Scientist: The surface this nanobody covers combines several helices and their adjoining loops with the extended N-terminal stretch and the C-terminal tail of its target, a BldC family transcriptional regulator from Actinomycetota.

The target is: MTNPEPHTPIVTNDPRPADPDDDKLLTPGEVATMFRVSPKTVTRWHQTGKISAIRTPGGHRRFRAKEIKQLLGDA

The starting binder is: QVQLVESGGGVVQPGRSLRLSCAASGFTGLITVMGWYRQAPGKQRELVARIGIVMGRTNYADSVKGRFTISRDNSKNTMYLQMNSLKPEDTAVYYCAAEVLDEDLTSSEYWGQGTQVTVSS

This is the structural model for those sequences.
């Protein structure tokens, strides 16, 4: 007897209704709070290509809420 | 080690209710998603309901919308599936599942062993 399909992903990227907040930009600190990690960890994710970011005119990283929600499985 | 333990299954008559519980323990990362899947004899496993742990967004299979409600209790690290207005076609083994992210955004998935729900006269 085989185990239940252990490789079936729980998280789906099925389209969901548009969320007005999807276009909001998050600071590294806001993202860190959502993942319960440090802001330095979030910066490392961007530096290593695991997430994308937009730079403000002052050079600060901002993250698209849609991408962050997708990583959390809340897309 | 992550363990997911389901409970609350049983045999009930059509139209009655059951509440399934899934207790999660032993995780070392962030649980991001939890959900219930079911598999009837001879059928493929299907998603029943899922809940995003951080943002609280829920999704349901069309066949259970309006009848089933997924919820969680953060203080007990437990997820629930309230199943109302049960029908014979809801008969299946119900599995709890969870996704956990580590600090490098590597995901791992975990499954319970399942609990039987039987709806019959």
């Amino acid at each position: 007897m085989t185990n239940p399909e252990p490789h079936t992903p729980i998280v789906t990227n099925d389209p969901r209704p548009a969320d007005p907040d999807d276009d909001k930009l998050l600071t590294p600190g806001e993202v860190a709070t959502m993942f319960r990690v440090s802001p330095k960890t979030v910066t490392r994710w961007h530096q290593t290509g695991k997430i994308s970011a937009i730079r403000t005119p002052g050079g600060h990283r901002r993250f698209r809420a849609k991408e962050i929600k997708q990583l959390l499985g809340d897309a | 080690q992550v363990q997911l333990v389901e409970s609350g299954g049983g045999v009930v008559q059509p139209g009655r209710s059951l509440r399934l519980s899934c207790a999660a323990s032993g995780f070392t990362g962030l649980i991001t998603v939890m959900g219930w899947y079911r598999q009837a004899p001879g059928k493929q496993r299907e998603l029943v309901a899922r809940i995003g742990i951080v943002m609280g967004r829920t999704n349901y299979a069309d066949s259970v919308k309006g009848r089933f409600t997924i919820s969680r209790d953060n203080s007990k690290n437990t997820m629930y599936l309230q199943m109302n207005s049960l029908k014979p076609e809801d008969t299946a083994v119900y599995y709890c599942a969870a996704e956990v992210l580590d600090e490098d955004l590597t995901s791992s998935e975990y499954w319970g062993q399942g609990t039987q729900v039987t709806v019959s006269s």

Colleague: Every structure and outcome we discuss is a computed prediction, with nothing measured in an assay. Numbering runs sequentially along each chain, without an antibody scheme, and all mutations are in the binder.

Scientist: The start is our running best. If it acquires M55V and G56Y, which way does binding move?

Colleague: Probably nowhere; the prediction stays flat, so neither is kept. In CDR2, Val55 loses methionine's backbone hydrogen bond to target Asp74 but packs against target Lys69, Leu72 and Asp74, while binder Arg57 gains a salt bridge to that aspartate. These changes may cancel. Tyr56 finds no lasting partner.

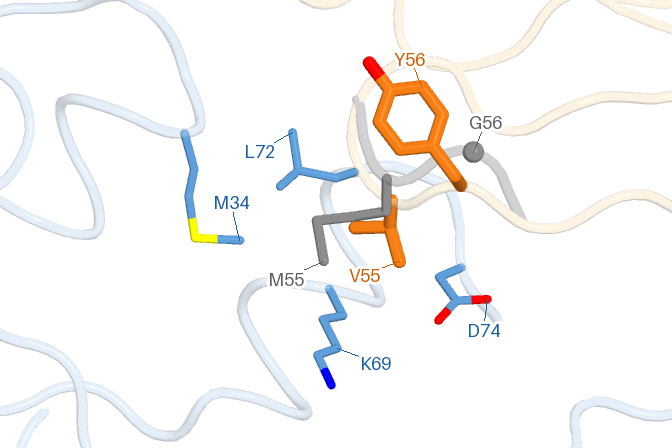
M55V and G56Y near target Lys69, Leu72 and Asp74, with old side chains gray, new ones orange and target residues blue. Here and below, any dashes link polar atoms that lie close in one sampled model; the discussion ignores those that don't recur across predictions.

Scientist: Should the design with V54F and R57E bind worse than the running best?

Colleague: Yes, it is predicted to. Binder Val54 rests on target Leu72, and binder Arg57 on target Arg16 and Asp74. The mutant cannot be placed reliably, so crowding by phenylalanine and repulsion between acids are only possibilities.

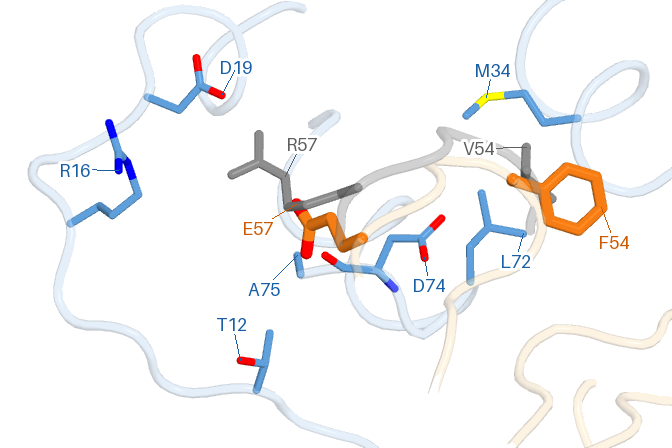
V54F and R57E near target Arg16, Asp19, Leu72 and Asp74.

Scientist: Do E103Y and Y110R make a stronger or weaker binder?

Colleague: Weaker, by prediction, with no dependable pose. In CDR3, Glu103 lies against target Val37 and makes a backbone hydrogen bond to target Trp45. Binder Tyr110 has no regular contact, but either mutation could be responsible.

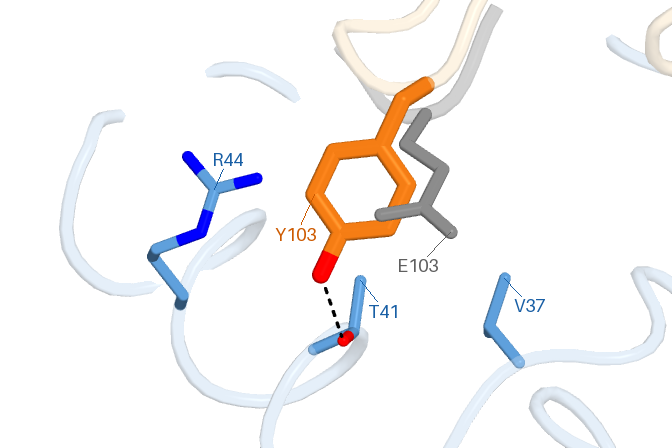
E103Y near target Val37, Thr41 and Arg44.

Scientist: Would G52K hurt how this binder sticks?

Colleague: Yes, it's predicted to hurt. Gly52 in CDR2 only grazes target Asp74. A long, charged side chain may be awkward here, though the mutant's placement is too uncertain to tell.

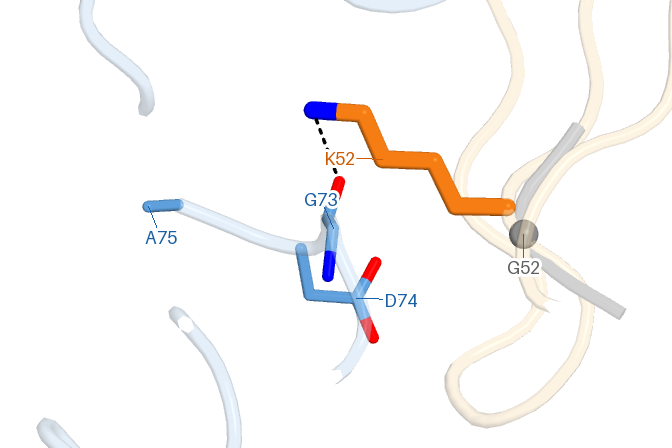
G52K beside target Gly73, Asp74 and Ala75.

Scientist: Would G56N with E103L make binding worse or better?

Colleague: Worse, in the prediction. Binder Gly56 hardly meets target Asp74, whereas binder Glu103 engages target Val37 and Trp45. Without a trustworthy new pose, the contacts cannot assign the loss.

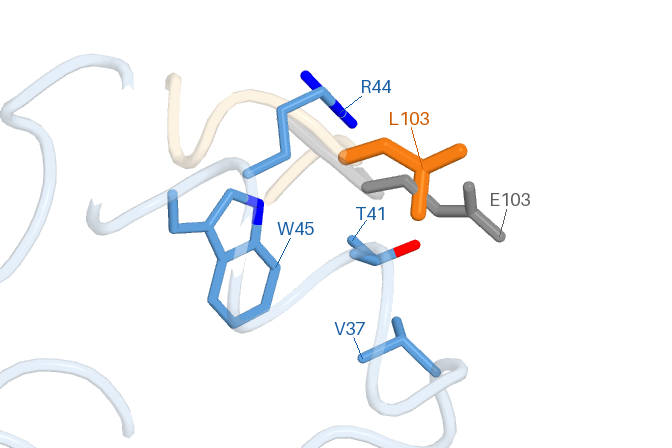
E103L near target Val37, Arg44 and Trp45.

Scientist: True or false: with E109L, the binder no longer binds as well as the running best.

Colleague: False; predicted binding improves, and this becomes the running best. Glu109 in CDR3 lies on target His7 and hydrogen-bonds to the target's Thr8 backbone. Leucine instead packs against target Thr8 and Ile10, while binder Arg50 and Glu99 pick up target Ile10 and Pro9, respectively. Removing a charge beside this fairly nonpolar stretch plausibly helps.

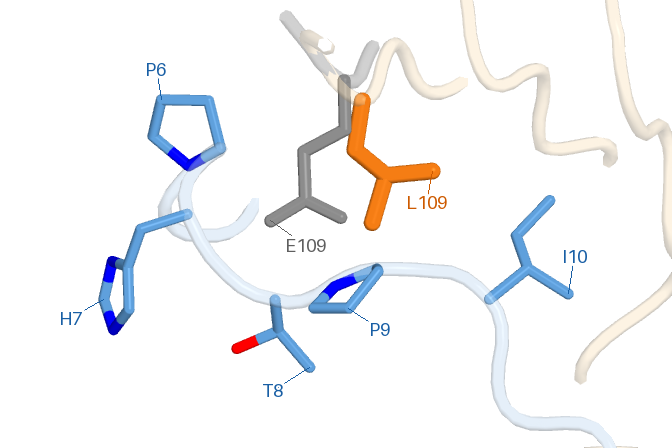
E109L along the target stretch from Pro6 to Ile10.

Scientist: With Leu109 carried forward, where would M55R move binding?

Colleague: Downward, the prediction says. Binder Met55 leans on target Asp74. Arginine keeps that contact and forms a salt bridge with target Asp19, but also brings its positive charge against target Lys69. That repulsion may outweigh the bridge.

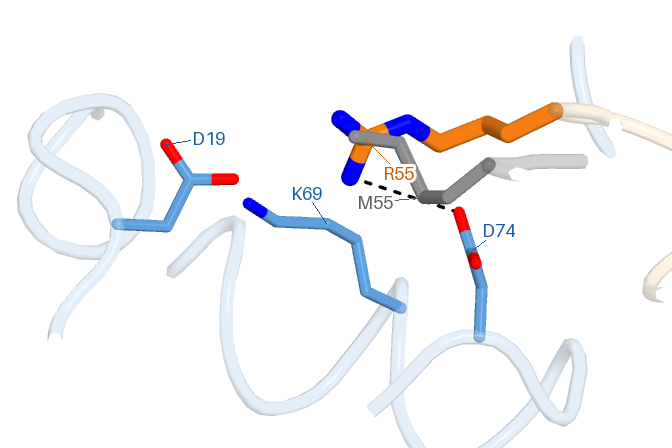
M55R among target Asp19, Lys69 and Asp74.

Scientist: Should M55K with E103M bind worse than the running best?

Colleague: Yes, far worse, as computed. Binder Met55 and Glu103 touch target Asp74 and Val37, respectively, and their replacements cannot be located with confidence. Lysine might face the same repulsion as arginine, but its effect isn't isolated.

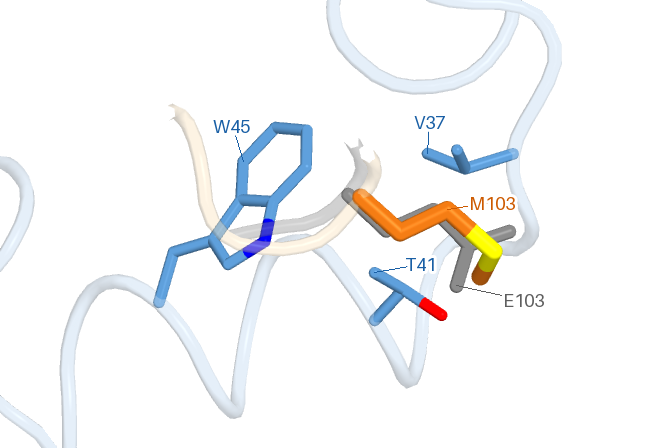
E103M near target Val37, Thr41 and Trp45.

Scientist: Is the design with V54L and L105K stronger or weaker?

Colleague: Much weaker, by prediction, and its pose is unresolved. Binder Val54 meets target Leu72, while Leu105 in CDR3 nestles against target Phe35 and Trp45. Burying a charge against those aromatic rings could be costly, as could extra bulk at position 54.

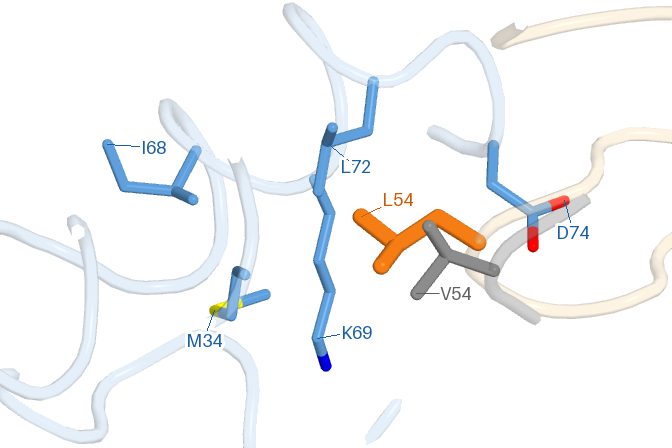
V54L laid onto the earlier design's pose, near target Met34, Lys69 and Leu72.

Scientist: Would L101W with E103W hurt?

Colleague: Yes, it's predicted to hurt badly. Binder Leu101 sits on target Phe35, and binder Glu103 on target Val37. The bulky tryptophans may not fit, though no reliable structure shows this.

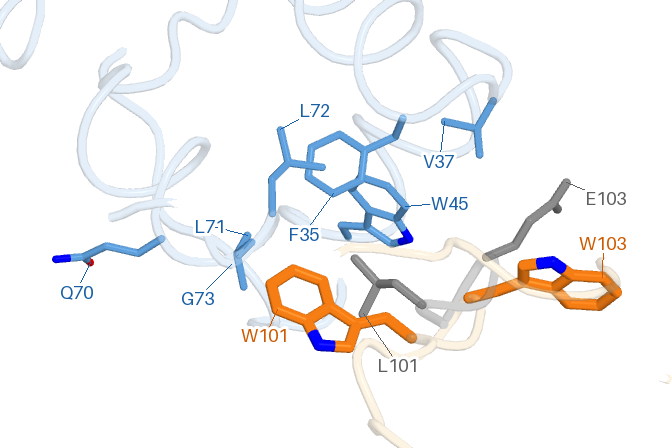
L101W and E103W laid onto the earlier design's pose, near target Phe35, Val37 and Trp45.

Scientist: Would G52K make binding worse or better now that the binder has Leu109?

Colleague: Worse again, as modelled. Lysine reaches target Gly73 and Asp74 where glycine has no stable contact, but binder Val33 loses target Gly73 and binder Glu99 loses target Pro9. The local gain seems to cost packing elsewhere.

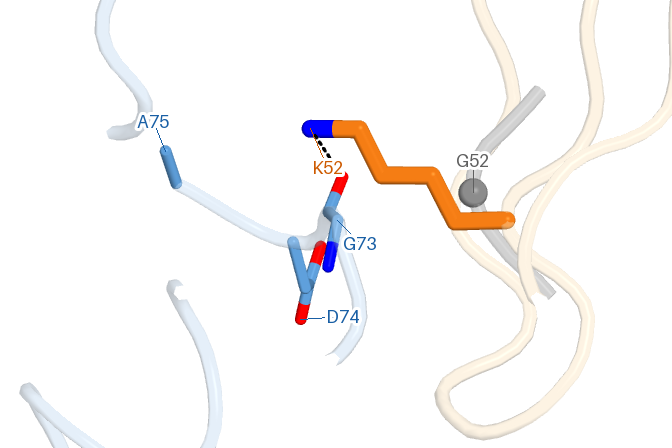
G52K near target Gly73, Asp74 and Ala75.

Scientist: True or false: with N59R and S107R, the binder falls behind the running best.

Colleague: False; it is predicted to bind better, and both are kept. Arg107 in CDR3 hydrogen-bonds to the backbone of target Leu71, where serine has no steady partner. Binder Asn59 rests on target Thr12, whereas arginine only brushes target Thr12, Asp14 and Arg16. Binder Tyr37 and Glu99 also gain target Ile10, though some packing elsewhere goes. The longer reach at 107 may help, but neither mutation is tested alone.

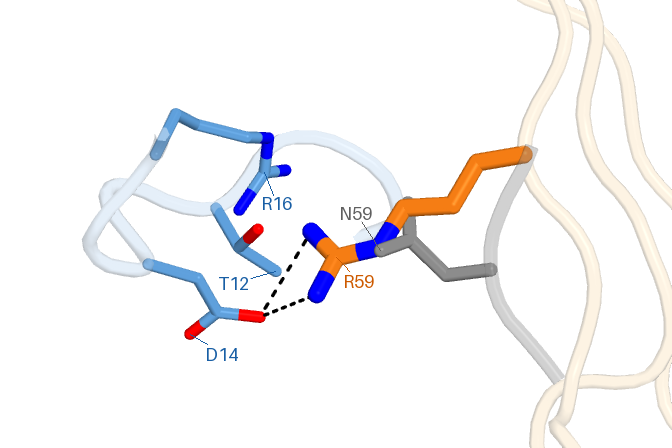
N59R near target Thr12, Asp14 and Arg16.

Scientist: If that design acquires G52I and L109S, which way does binding go?

Colleague: Upward, by prediction, giving a new running best. Unlike glycine, binder Ile52 packs against target Gly73 and Asp74, and binder Met55 gains target Leu72. Binder Ser109 gives up leucine's contact with target Ile10, and binder Arg50 loses its hydrogen bond to target Gly73. Uncharged packing against the tail may outweigh those losses, though the mutations' effects aren't separated.

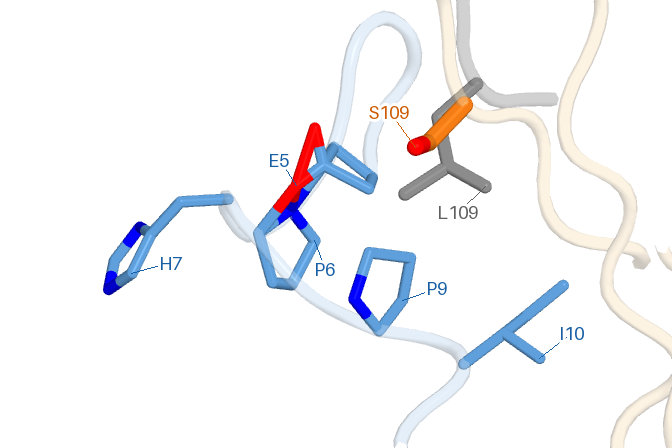
L109S near target His7, Pro9 and Ile10.

Scientist: Should L30K with S109T bind worse than that?

Colleague: Yes, the predicted drop is large. Leu30 in CDR1 lies against target Phe35 and Arg36; lysine keeps the ring contact but puts like charge beside the arginine, a plausible penalty. Binder Thr109 loses serine's faint contacts, and binder Tyr37 and Ala97 stop packing against target Ile10.

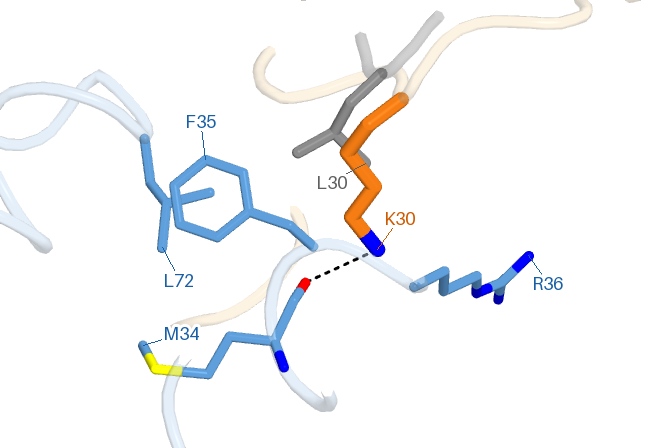
L30K near target Met34, Phe35 and Arg36.

Scientist: Is the T32L design stronger or weaker than the running best?

Colleague: Far weaker, as computed. Either side chain at this CDR1 position touches target Leu72. However, binder Met55 loses that leucine and binder Arg57 loses its salt bridge to target Asp19, despite gains elsewhere. The larger side chain may nudge CDR2 out of place.

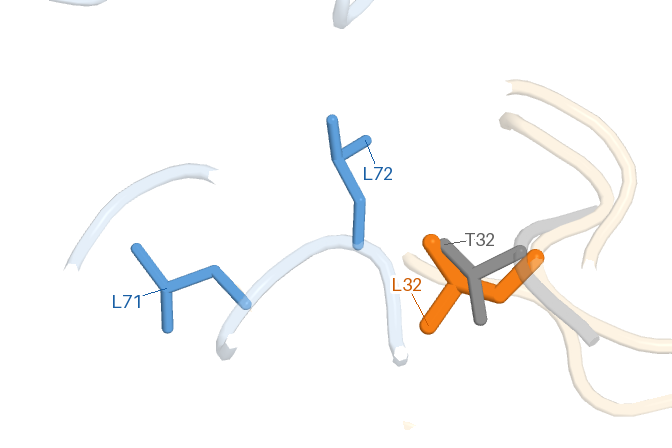
T32L beside target Leu71 and Leu72.

Scientist: Would I52N with L105T hurt?

Colleague: Yes, a large loss is expected. Binder Asn52 trades isoleucine's packing for a hydrogen bond to the target's Gly73 backbone, and binder Met55 and Arg57 no longer pack against target Asp74. Binder Thr105 keeps target Trp45 and gains target Lys50 and Leu71, but loses target Phe35. These polar replacements seem not to repay the lost packing.

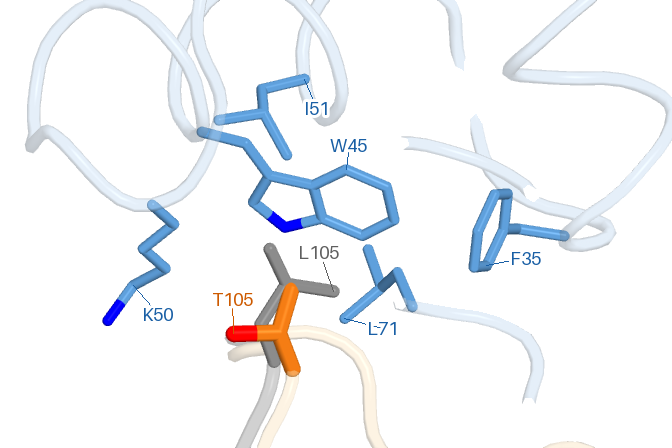
L105T among target Phe35, Trp45, Lys50 and Leu71.

Scientist: Would I52A with R59N make binding worse or better?

Colleague: Neither, in the prediction, so the running best stays. Binder Ala52 only skims the tail, and binder Asn59 drops the contacts arginine now makes with target Asp14 and Arg16. Binder Arg50 regains its hydrogen bond to target Gly73, which may compensate.

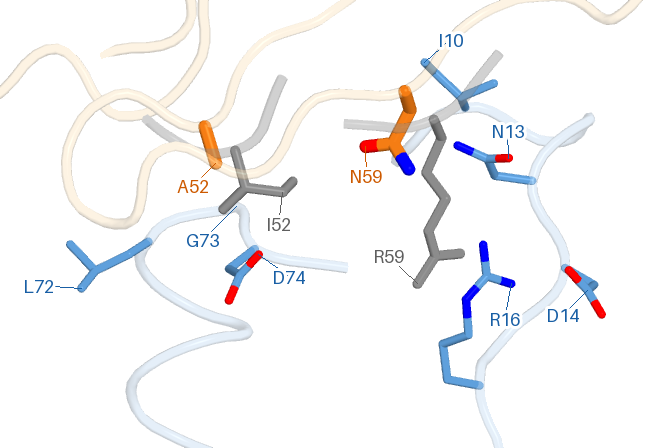
I52A and R59N near target Asp14, Arg16, Gly73 and Asp74.

Scientist: Which design ranks best overall?

Colleague: The one carrying G52I, N59R, S107R and E109S relative to the start. Its predicted binding is far better than the start's, with moderate confidence in the interface.

Its sequence is: QVQLVESGGGVVQPGRSLRLSCAASGFTGLITVMGWYRQAPGKQRELVARIIIVMGRTRYADSVKGRFTISRDNSKNTMYLQMNSLKPEDTAVYYCAAEVLDEDLTRSSYWGQGTQVTVSS

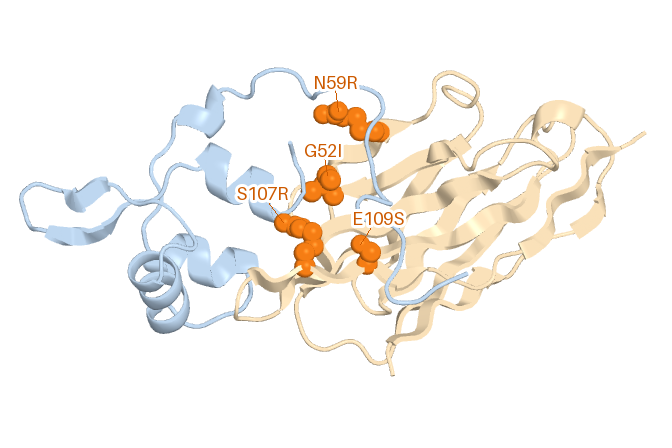
The whole final complex, with the target pale blue, the binder pale orange and side chains that differ from the start as orange spheres.

Scientist: So what does this target want from a binder?

Colleague: The predictions favor nonpolar side chains, here leucines, at binder positions 30, 101 and 105, around target Phe35 and Trp45. They favor compact Thr32 and Val54 against target Leu72, and uncharged residues at binder positions 52 and 55 along the tail. Binder Val33, Tyr37, Ala97 and Glu99 hold target Ile10, and the better designs have leucine or serine in place of binder Glu109.

Among polar contacts, the best design pairs binder Arg57 with target Asp19 and Asp74, binder Asp104 with target Arg44, and binder Arg107 with the target's Leu71 backbone. The predictions disfavor extra bulk at binder position 32 and positive charge at 52 or 55, and possibly at 30 and 105. Every design replacing binder Glu103 also fares worse, although each carries another mutation.